Mutational analysis of an antibody Fv against an ArsR/SmtB family transcription factor

The starting design is a 239-residue antibody Fv modelled across helices, strands and loops of its target, a metalloregulator of the ArsR/SmtB transcription factor family. All structures and outcomes here are computed, and none rests on a binding measurement.

Target: MKNIYLFKALGEETKYKILKCLLSGELCACKIPEKIGKTQSNTSMHLAKLLKWGLIKSRRNGRMILYSIKDRRIEKIFKLIEG

Starting design: VH: QVQLVQSGAEVKKPGSSVKVSCKASGGSLSLRPIGWVRQAPGQGLEWVGSVNAFIGSQNYARKFQGRVTITADKSSNIAYMELTSLRFEDTAVYYCARSISLNVENAEHVNRGLYLVWGQGTTVTVSS VL: QSALTQPPSASGSPGQSVTISCTGTYNDNWRDNSFSWYQQHAGKVPKLMIFEDSVRLSGVPDRFSGSKSGNTASLTVSGLQAEDEADYYCSSYDPLDLASVFGGGTKLTVL

Predicted starting complex, target first:
Amino acid sequence: MKNIYLFKALGEETKYKILKCLLSGELCACKIPEKIGKTQSNTSMHLAKLLKWGLIKSRRNGRMILYSIKDRRIEKIFKLIEG
Amino acid sequence: QVQLVQSGAEVKKPGSSVKVSCKASGGSLSLRPIGWVRQAPGQGLEWVGSVNAFIGSQNYARKFQGRVTITADKSSNIAYMELTSLRFEDTAVYYCARSISLNVENAEHVNRGLYLVWGQGTTVTVSS
Amino acid sequence: QSALTQPPSASGSPGQSVTISCTGTYNDNWRDNSFSWYQQHAGKVPKLMIFEDSVRLSGVPDRFSGSKSGNTASLTVSGLQAEDEADYYCSSYDPLDLASVFGGGTKLTVL
């Protein structure tokens, strides 16, 4: 069950791009849409799924919401496929 | 583990350019950012910028925008920092450094600027 | 850009405790800075000691401790030893500018 969500995320273009841009470290919700070339609305919808699936986590810092990778396997998978 | 080996010392004239290299050995260039930090003689650390070779993104300190270009070549495992229009004030040791892993123990929210592995430094002297 | 203010020097005798402060000046949109601390001995490269305000890297002695109150981070060195004589830099990361910043550094002298 949980493993299928990881593969679903890596296999969907927008979710893949979100996870990729978080590989550098936590990132403000305000910056993610421009980094992945999508709208704020579209990005927020995918972020909600990634949160629900337990692949990413969030924290509030003042008025900002910062996202980071939660599933420890994600960095390892990207390292294996480097590209 | 990964080590960062930098190019040798450089002596440059004002108005010229310098390109410092930073080669990762003992492994490939990581998914983690490579940062550049300089230290003028007797002075503190100053962040110059960073690159993530896998994502293909760069960020520069405002002070250096327009004069610095930071790149990385994954195939050769080398990151570069080029600084143009050199001034006497650019005389410094230039370090490359790699950020910690996202999976480091006890980390909750790893940011992009936690530099664990440092190169030995490259002395750049700007003199006429 | 953001600025981090440290005292230029600090000192203590062997066995004492010394605290080095680092105060940030970030705006109202960002209240909870994440601070890190680097140690640099003369002629050596910097060494990351503490991140996320208080998390010690593996191999860092527990006499080095970090804390934060508001926008001020503190590095405390207890049981001061001669080898602790070094420059100490705080650092923080601005997630809006995607930029790191270092404090001016504090020279710690062991008397």
């Amino acid at each position: 069950m949980k493993n299928i969500y990881l593969f679903k995320a890596l296999g969907e273009e927008t979710k893949y791009k979100i996870l990729k841009c978080l590989l550098s470290g936590e990132l403000c919700a305000c910056k993610i849409p421009e980094k992945i070339g999508k709208t704020q609305s579209n990005t927020s919808m995918h972020l909600a799924k990634l949160l629900k699936w337990g692949l990413i986590k969030s924290r509030r810092n003042g008025r900002m919401i910062l996202y980071s990778i939660k599933d420890r396997r994600i960095e390892k998978i990207f390292k294996l496929i480097e590209g | 583990q990964v080590q960062l080996v930098q190019s040798g010392a450089e002596v440059k004239k004002p108005g010229s350019s310098v390109k410092v290299s930073c080669k990762a050995s003992g492994g490939s260039l990581s998914l983690r950012p490579i940062g550049w930090v300089r230290q003028a003689p007797g002075q503190g650390l100053e962040w110059v910028g960073s690159v993530n070779a896998f994502i293909g993104s760069q960020n520069y300190a405002r002070k250096f925008q327009g004069r610095v270009t930071i790149t990385a070549d994954k195939s050769s495992n080398i990151a570069y920092m080029e600084l143009t229009s050199l001034r006497f004030e650019d005389t410094a040791v230039y370090y490359c450094a790699r950020s910690i892993s996202l999976n480091v123990e006890n980390a909750e929210h790893v940011n992009r600027g936690l530099y664990l592995v440092w190169g030995q430094g490259t002395t750049v002297t700007v003199s006429s | 850009q953001s600025a981090l203010t440290q005292p230029p020097s600090a000192s203590g005798s062997p066995g004492q405790s010394v605290t080095i402060s680092c105060t940030g000046t970030y705006n109202d949109n960002w209240r909870d800075n994440s601070f890190s601390w680097y140690q640099q001995h003369a002629g050596k490269v910097p060494k990351l000691m503490i991140f996320e305000d208080s998390v010690r890297l593996s191999g860092v002695p527990d006499r080095f401790s970090g804390s934060k109150s508001g926008n001020t981070a503190s590095l405390t060195v207890s049981g001061l030893q001669a080898e602790d004589e070094a420059d100490y830099y705080c650092s923080s990361y601005d997630p809006l500018d995607l930029a790191s910043v270092f404090g001016g550094g504090t020279k710690l002298t062991v008397l």

Numbering is sequential along each chain. Binder residues are marked VH or VL, and unmarked residues belong to the target. CDR-H1 and CDR-H2 cover a largely helical patch comprising K20, L23, S24 and F78. CDR-H3 reaches from R72 and E75 to the strand residues K57 and R59, while VL lies against N61, M64 and L66. This design is the initial running best.

(1) With VL D32N, predicted affinity holds, and the running best stays unchanged. This CDR-L1 residue exchanges a hydrogen bond from its backbone to N61 for packing against the same residue. Asparagine has nearly the shape of aspartate, so the negative charge appears dispensable.

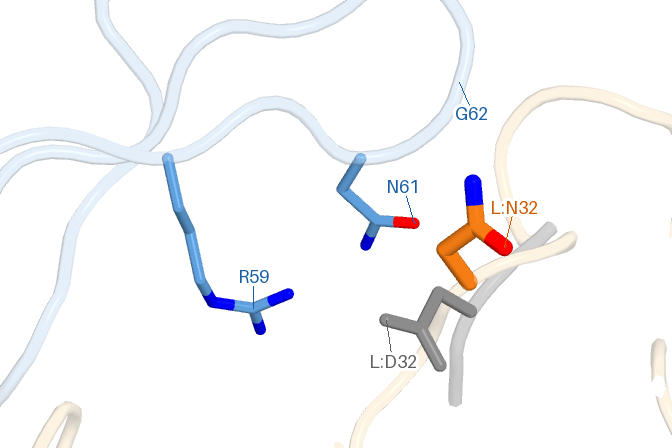
VL D32N near R59, N61 and G62, with the old side chain in gray, the new one in orange and target residues in blue. Throughout, dashed lines are the polar contacts of just the one model drawn; some don't hold up in repeat predictions, and the text doesn't count them.

(2) Relative to the running best, VH L29Y is predicted to strongly disfavor complex formation. The CDR-H1 leucine has no stable target contact, and tyrosine only grazes K79. VH S101 and VH L102 lose their hydrogen bonds to E75, suggesting that the larger ring disturbs the interface indirectly.

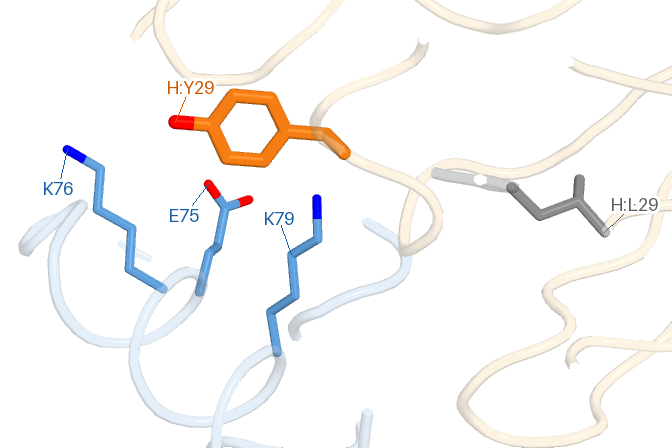
VH L29Y near E75, K76 and K79, with the old binder superimposed on the new pose.

(3) VH F54W with VL D32Q is a large predicted regression from the running best. In CDR-H2, phenylalanine lies against K20, L23, F78 and E82, whereas tryptophan retains only E82. VL Q32 preserves the backbone bond to N61. Poor fit of the bulkier indole is plausible, although neither mutation is tested alone.

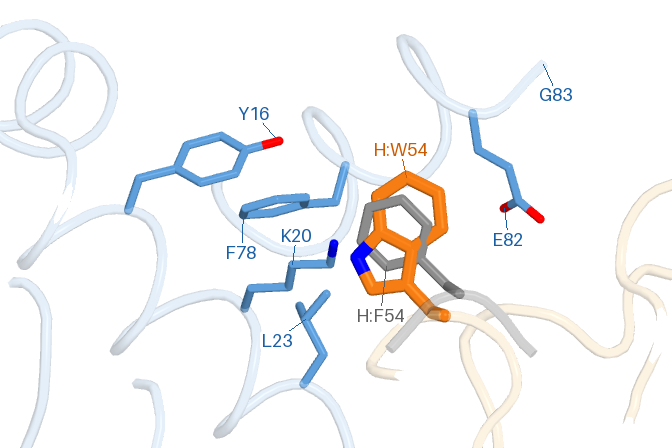
VH F54W beside K20, L23, F78 and E82.

(4) The pair VH H109Y and VL L96F is computed to underperform the running best by a wide margin. The CDR-H3 histidine rests on K57 and R59 and hydrogen-bonds to S68, while tyrosine merely brushes E75. In CDR-L3, phenylalanine keeps M64 and adds C30 but loses the backbone bond to K31. Either set of losses could contribute.

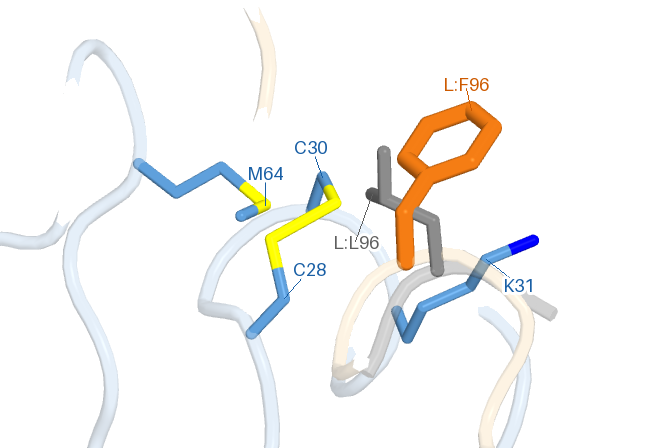
VL L96F beside C30, K31 and M64.

(5) The variant carrying VH L31W and VH N52L is expected to bind the target less well. Tryptophan keeps K79 but trades F78 for G83, and leucine touches S24 without asparagine's hydrogen bond. VH R32 also loses its bonds to the L23 and S24 backbone, consistent with this stretch preferring polar partners.

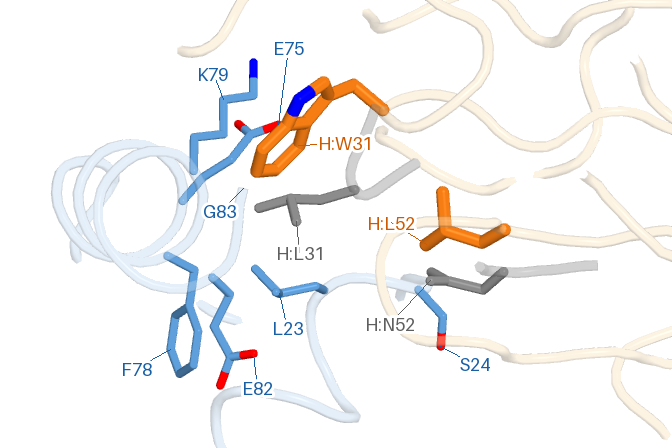
VH L31W and VH N52L with S24, F78, K79 and G83.

(6) As a result of VH L29M and VL R31I, predicted affinity falls sharply. Beforehand, VH L29 has no persistent target contact, and VL R31 bonds to N61 through its backbone. The variant cannot be placed reliably on the target, so contacts offer no explanation.

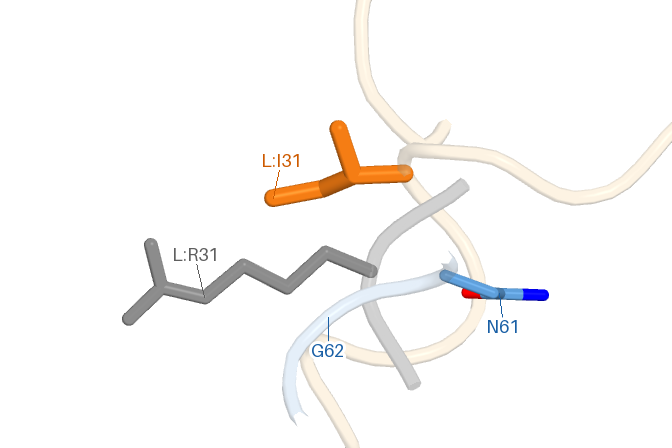
VL R31I near N61 and G62.

(7) Relative to the running best, VH F54L with VH N103L is predicted to disfavor complex formation. VH L54 keeps K20, L23 and E82 but no longer reaches F78. VH L103 lies against R72 and K76 and bonds to E75 through its backbone, but lacks asparagine's hydrogen bonds with R72. The two contributions are not separated.

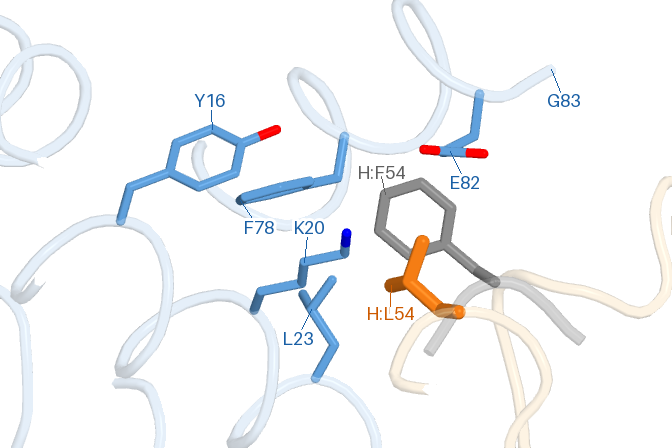
VH F54L among K20, L23, F78 and E82.

(8) VH V110S with VL P95G represents a severe regression in modelled binding. Originally, valine pairs backbone to backbone with E26, and proline rests on M64 and L66. Glycine may remove that packing and loosen CDR-L3, but the variant yields no dependable pose in which to check this.

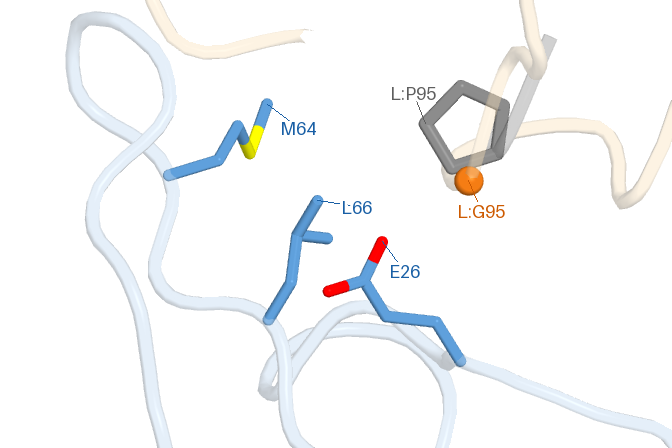
VL P95G near E26, M64 and L66.

(9) The combination of VH F54L and VH H109Y underperforms the running best in predicted binding. Leucine now contacts F78, K79 and E82, leaving K20 and L23. Tyrosine leaves K57 and R59, packs against S68, I69 and R72, and hydrogen-bonds to E75. These new contacts apparently fail to offset the losses, which include the bonds from VH R32 to L23 and S24.

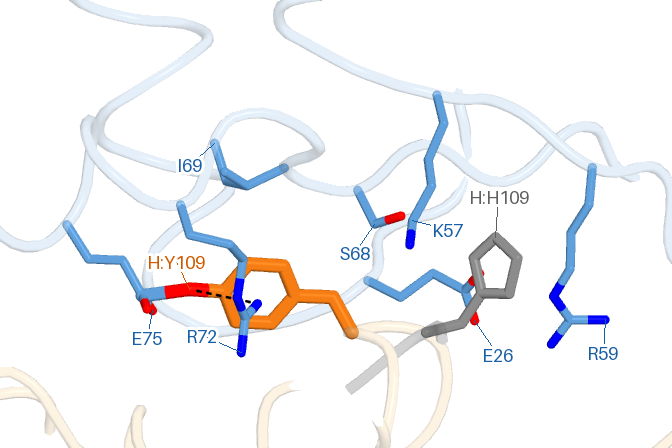
VH H109Y with K57, R59, S68, I69, R72 and E75.

(10) The VH L31Y variant is expected to bind the target much more weakly. Leucine contacts F78 and K79, while tyrosine contacts E75 and K79, and VH L102 loses L23. The surface at F78 seems to suit a compact aliphatic group, as tryptophan at this position also loses that contact.

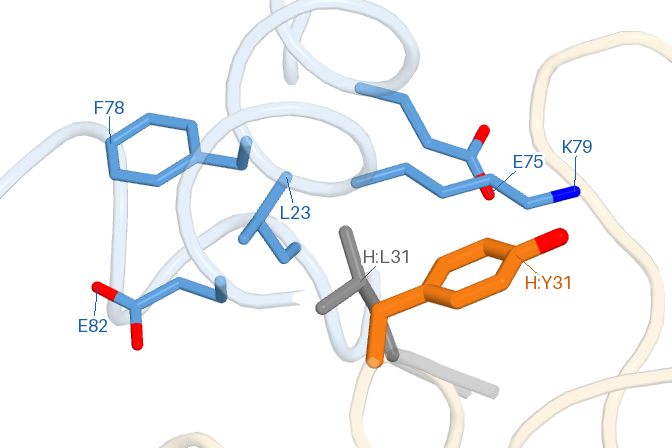
VH L31Y beside E75, F78 and K79.

(11) As a result of VH F54T, predicted affinity decreases. Threonine keeps K20 but gives up L23, F78 and E82. This single mutation suggests that the phenyl ring is valuable because it spans the nonpolar surface between two target helices, which a short side chain cannot do.

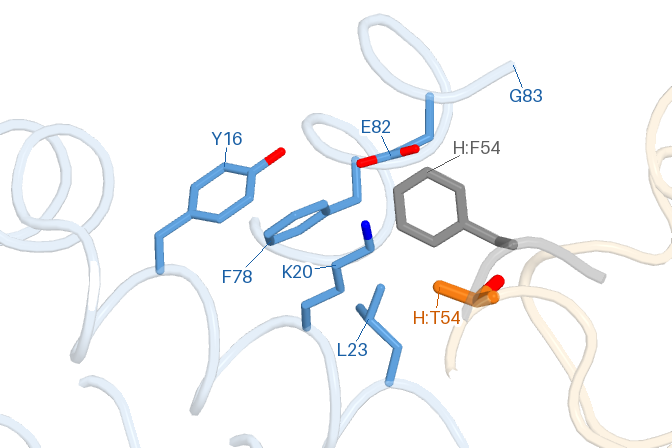
VH F54T with K20, L23, F78 and E82.

(12) Compared with the running best, VH F54H plus VL D32T is computed to make complex formation far less favorable. Histidine is more polar than phenylalanine and may suit L23 and F78 poorly, while threonine replaces a residue bonded to N61. The pose is too uncertain to show what happens at either site.

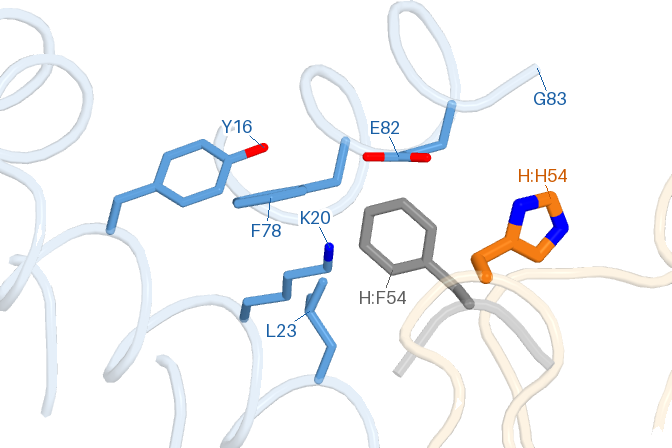
VH F54H near K20, L23, F78 and E82.

(13) VH L29N with VH V110N is a predicted step back from the running best. VH N29, like the leucine, makes no lasting target contact. VH N110 loses the backbone pairing with E26 and only skims E26 and R59. Branched valine may help hold the backbone extended, though the accompanying mutation leaves this uncertain.

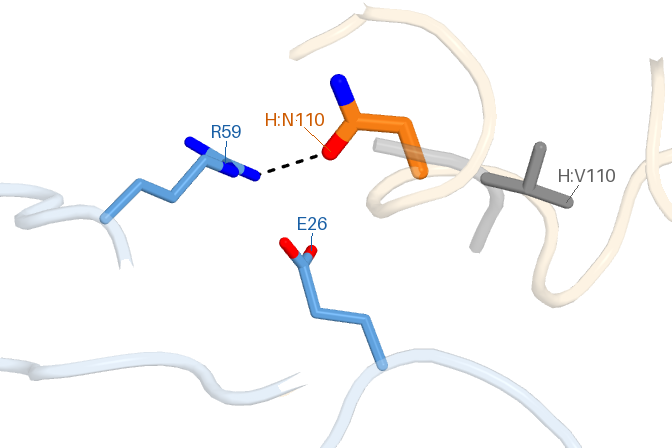
VH V110N near E26 and R59, with the old binder overlaid on the new pose.

(14) The pair VH S99Q and VL S34Y is predicted to outperform the running best, and both mutations are carried forward. Neither serine contacts the target consistently. Glutamine in CDR-H3 hydrogen-bonds to the S24 backbone, and tyrosine in CDR-L1 lies against R59. Elsewhere, VH R32 gains a salt bridge to E75, while VH E108 loses one to K57. The longer side chains appear to bridge unfilled gaps, but neither can be credited alone.

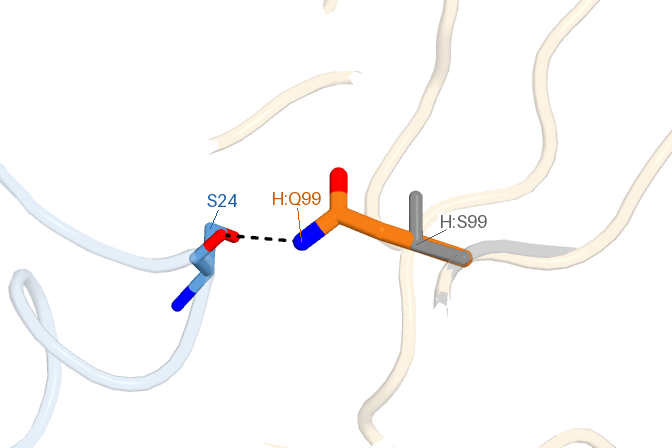
VH S99Q beside S24.

(15) The VH S101F variant is expected to bind less well than the new running best. Phenylalanine contacts L23 and E75 but sacrifices serine's hydrogen bond to E75. The bonds from VH R32 to L23 and from the VH L102 backbone to E75 also disappear, suggesting that the ring crowds its neighbors.

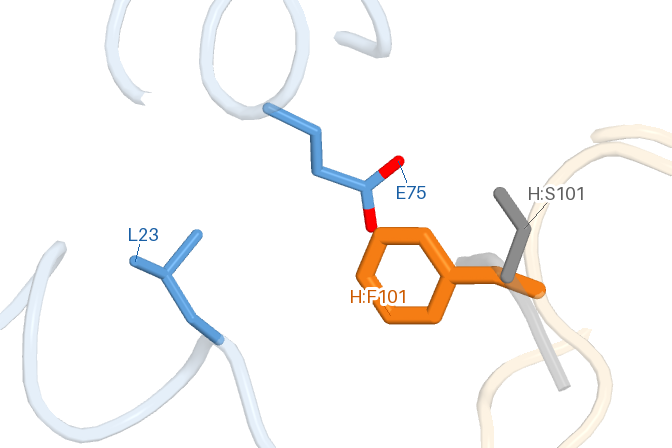
VH S101F beside L23 and E75.

(16) As a result of VH N103F, predicted affinity increases, and this variant becomes the running best. Asparagine hydrogen-bonds to E75 and the R72 backbone. Phenylalanine forgoes those bonds and extends the packing from R72 to I69 and K70. Covering isoleucine and the aliphatic stems of lysine and arginine probably compensates, even though VH S101 and VH L102 also lose their bonds to E75.

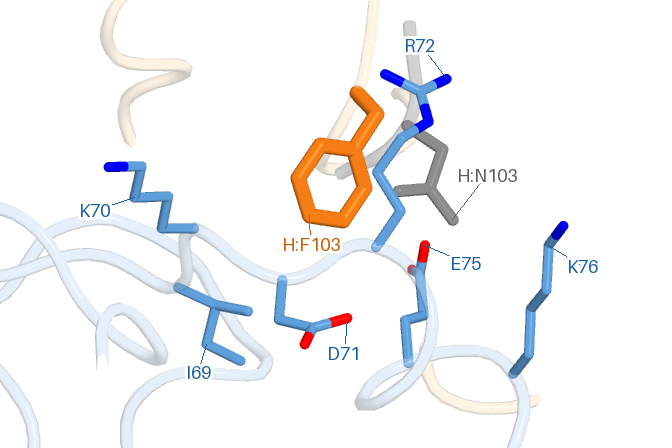
VH N103F among I69, K70, R72 and E75.

(17) Relative to the running best, VH L102P is predicted to disfavor complex formation and is not kept. Leucine contacts L23 and E75, whereas proline reaches only E75. VH F103 loses K70, and VH R32 loses its bond to L23 and approaches the like-charged K79. Proline probably both reduces hydrophobic contact and reshapes the loop.

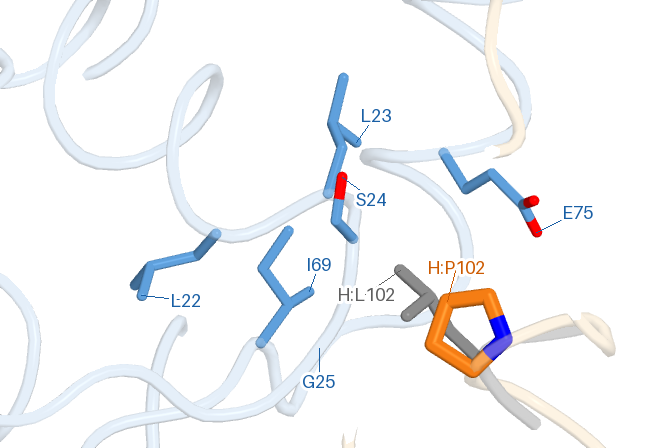
VH L102P near L23, I69 and E75.

The best design overall is variant 16, which carries VH S99Q, VH N103F and VL S34Y. Its predicted binding is far better than that of the starting design, and its interface is modelled with confidence.

Final design: VH: QVQLVQSGAEVKKPGSSVKVSCKASGGSLSLRPIGWVRQAPGQGLEWVGSVNAFIGSQNYARKFQGRVTITADKSSNIAYMELTSLRFEDTAVYYCARQISLFVENAEHVNRGLYLVWGQGTTVTVSS VL: QSALTQPPSASGSPGQSVTISCTGTYNDNWRDNYFSWYQQHAGKVPKLMIFEDSVRLSGVPDRFSGSKSGNTASLTVSGLQAEDEADYYCSSYDPLDLASVFGGGTKLTVL

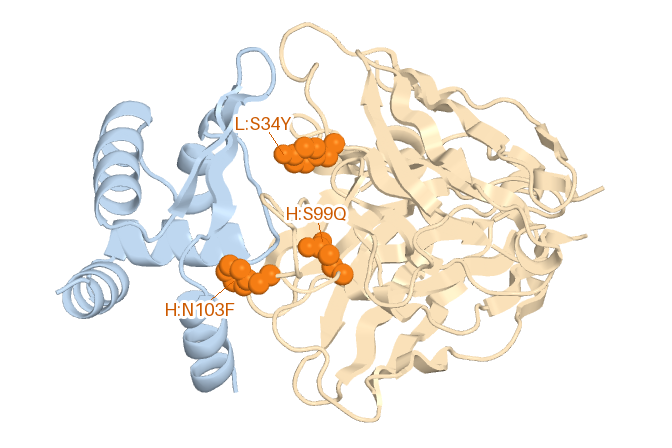
The final complex, with the target in pale blue, the binder in pale orange and side chains that differ from the start as orange spheres.

The predictions favor closely fitted hydrophobic side chains over the helical patch at L23 and F78: leucine at VH 31 and VH 102, and phenylalanine at VH 54. They also favor phenylalanine at VH 103, against I69, K70 and R72. Around L23 and S24, the preferred partners are hydrogen-bond donors, namely VH R32, VH N52 and VH Q99, with VH R112 bonding to the nearby backbone. On the strands, VH H109 and VL Y34 cover R59, while VL P95 and VL L96 cover M64. Support for VH Q99 and VL Y34 applies to the pair.

The predictions argue against tyrosine at VH 29 or VH 31, threonine at VH 54, phenylalanine at VH 101 and proline at VH 102. Every variant replacing VH L29 or VH F54 fares worse, although the former makes no stable target contact. The same holds for VH H109 and VH V110, which are changed only in pairs. Added bulk appears to help where it reaches uncovered target surface, and to hurt where it displaces packing that already fits.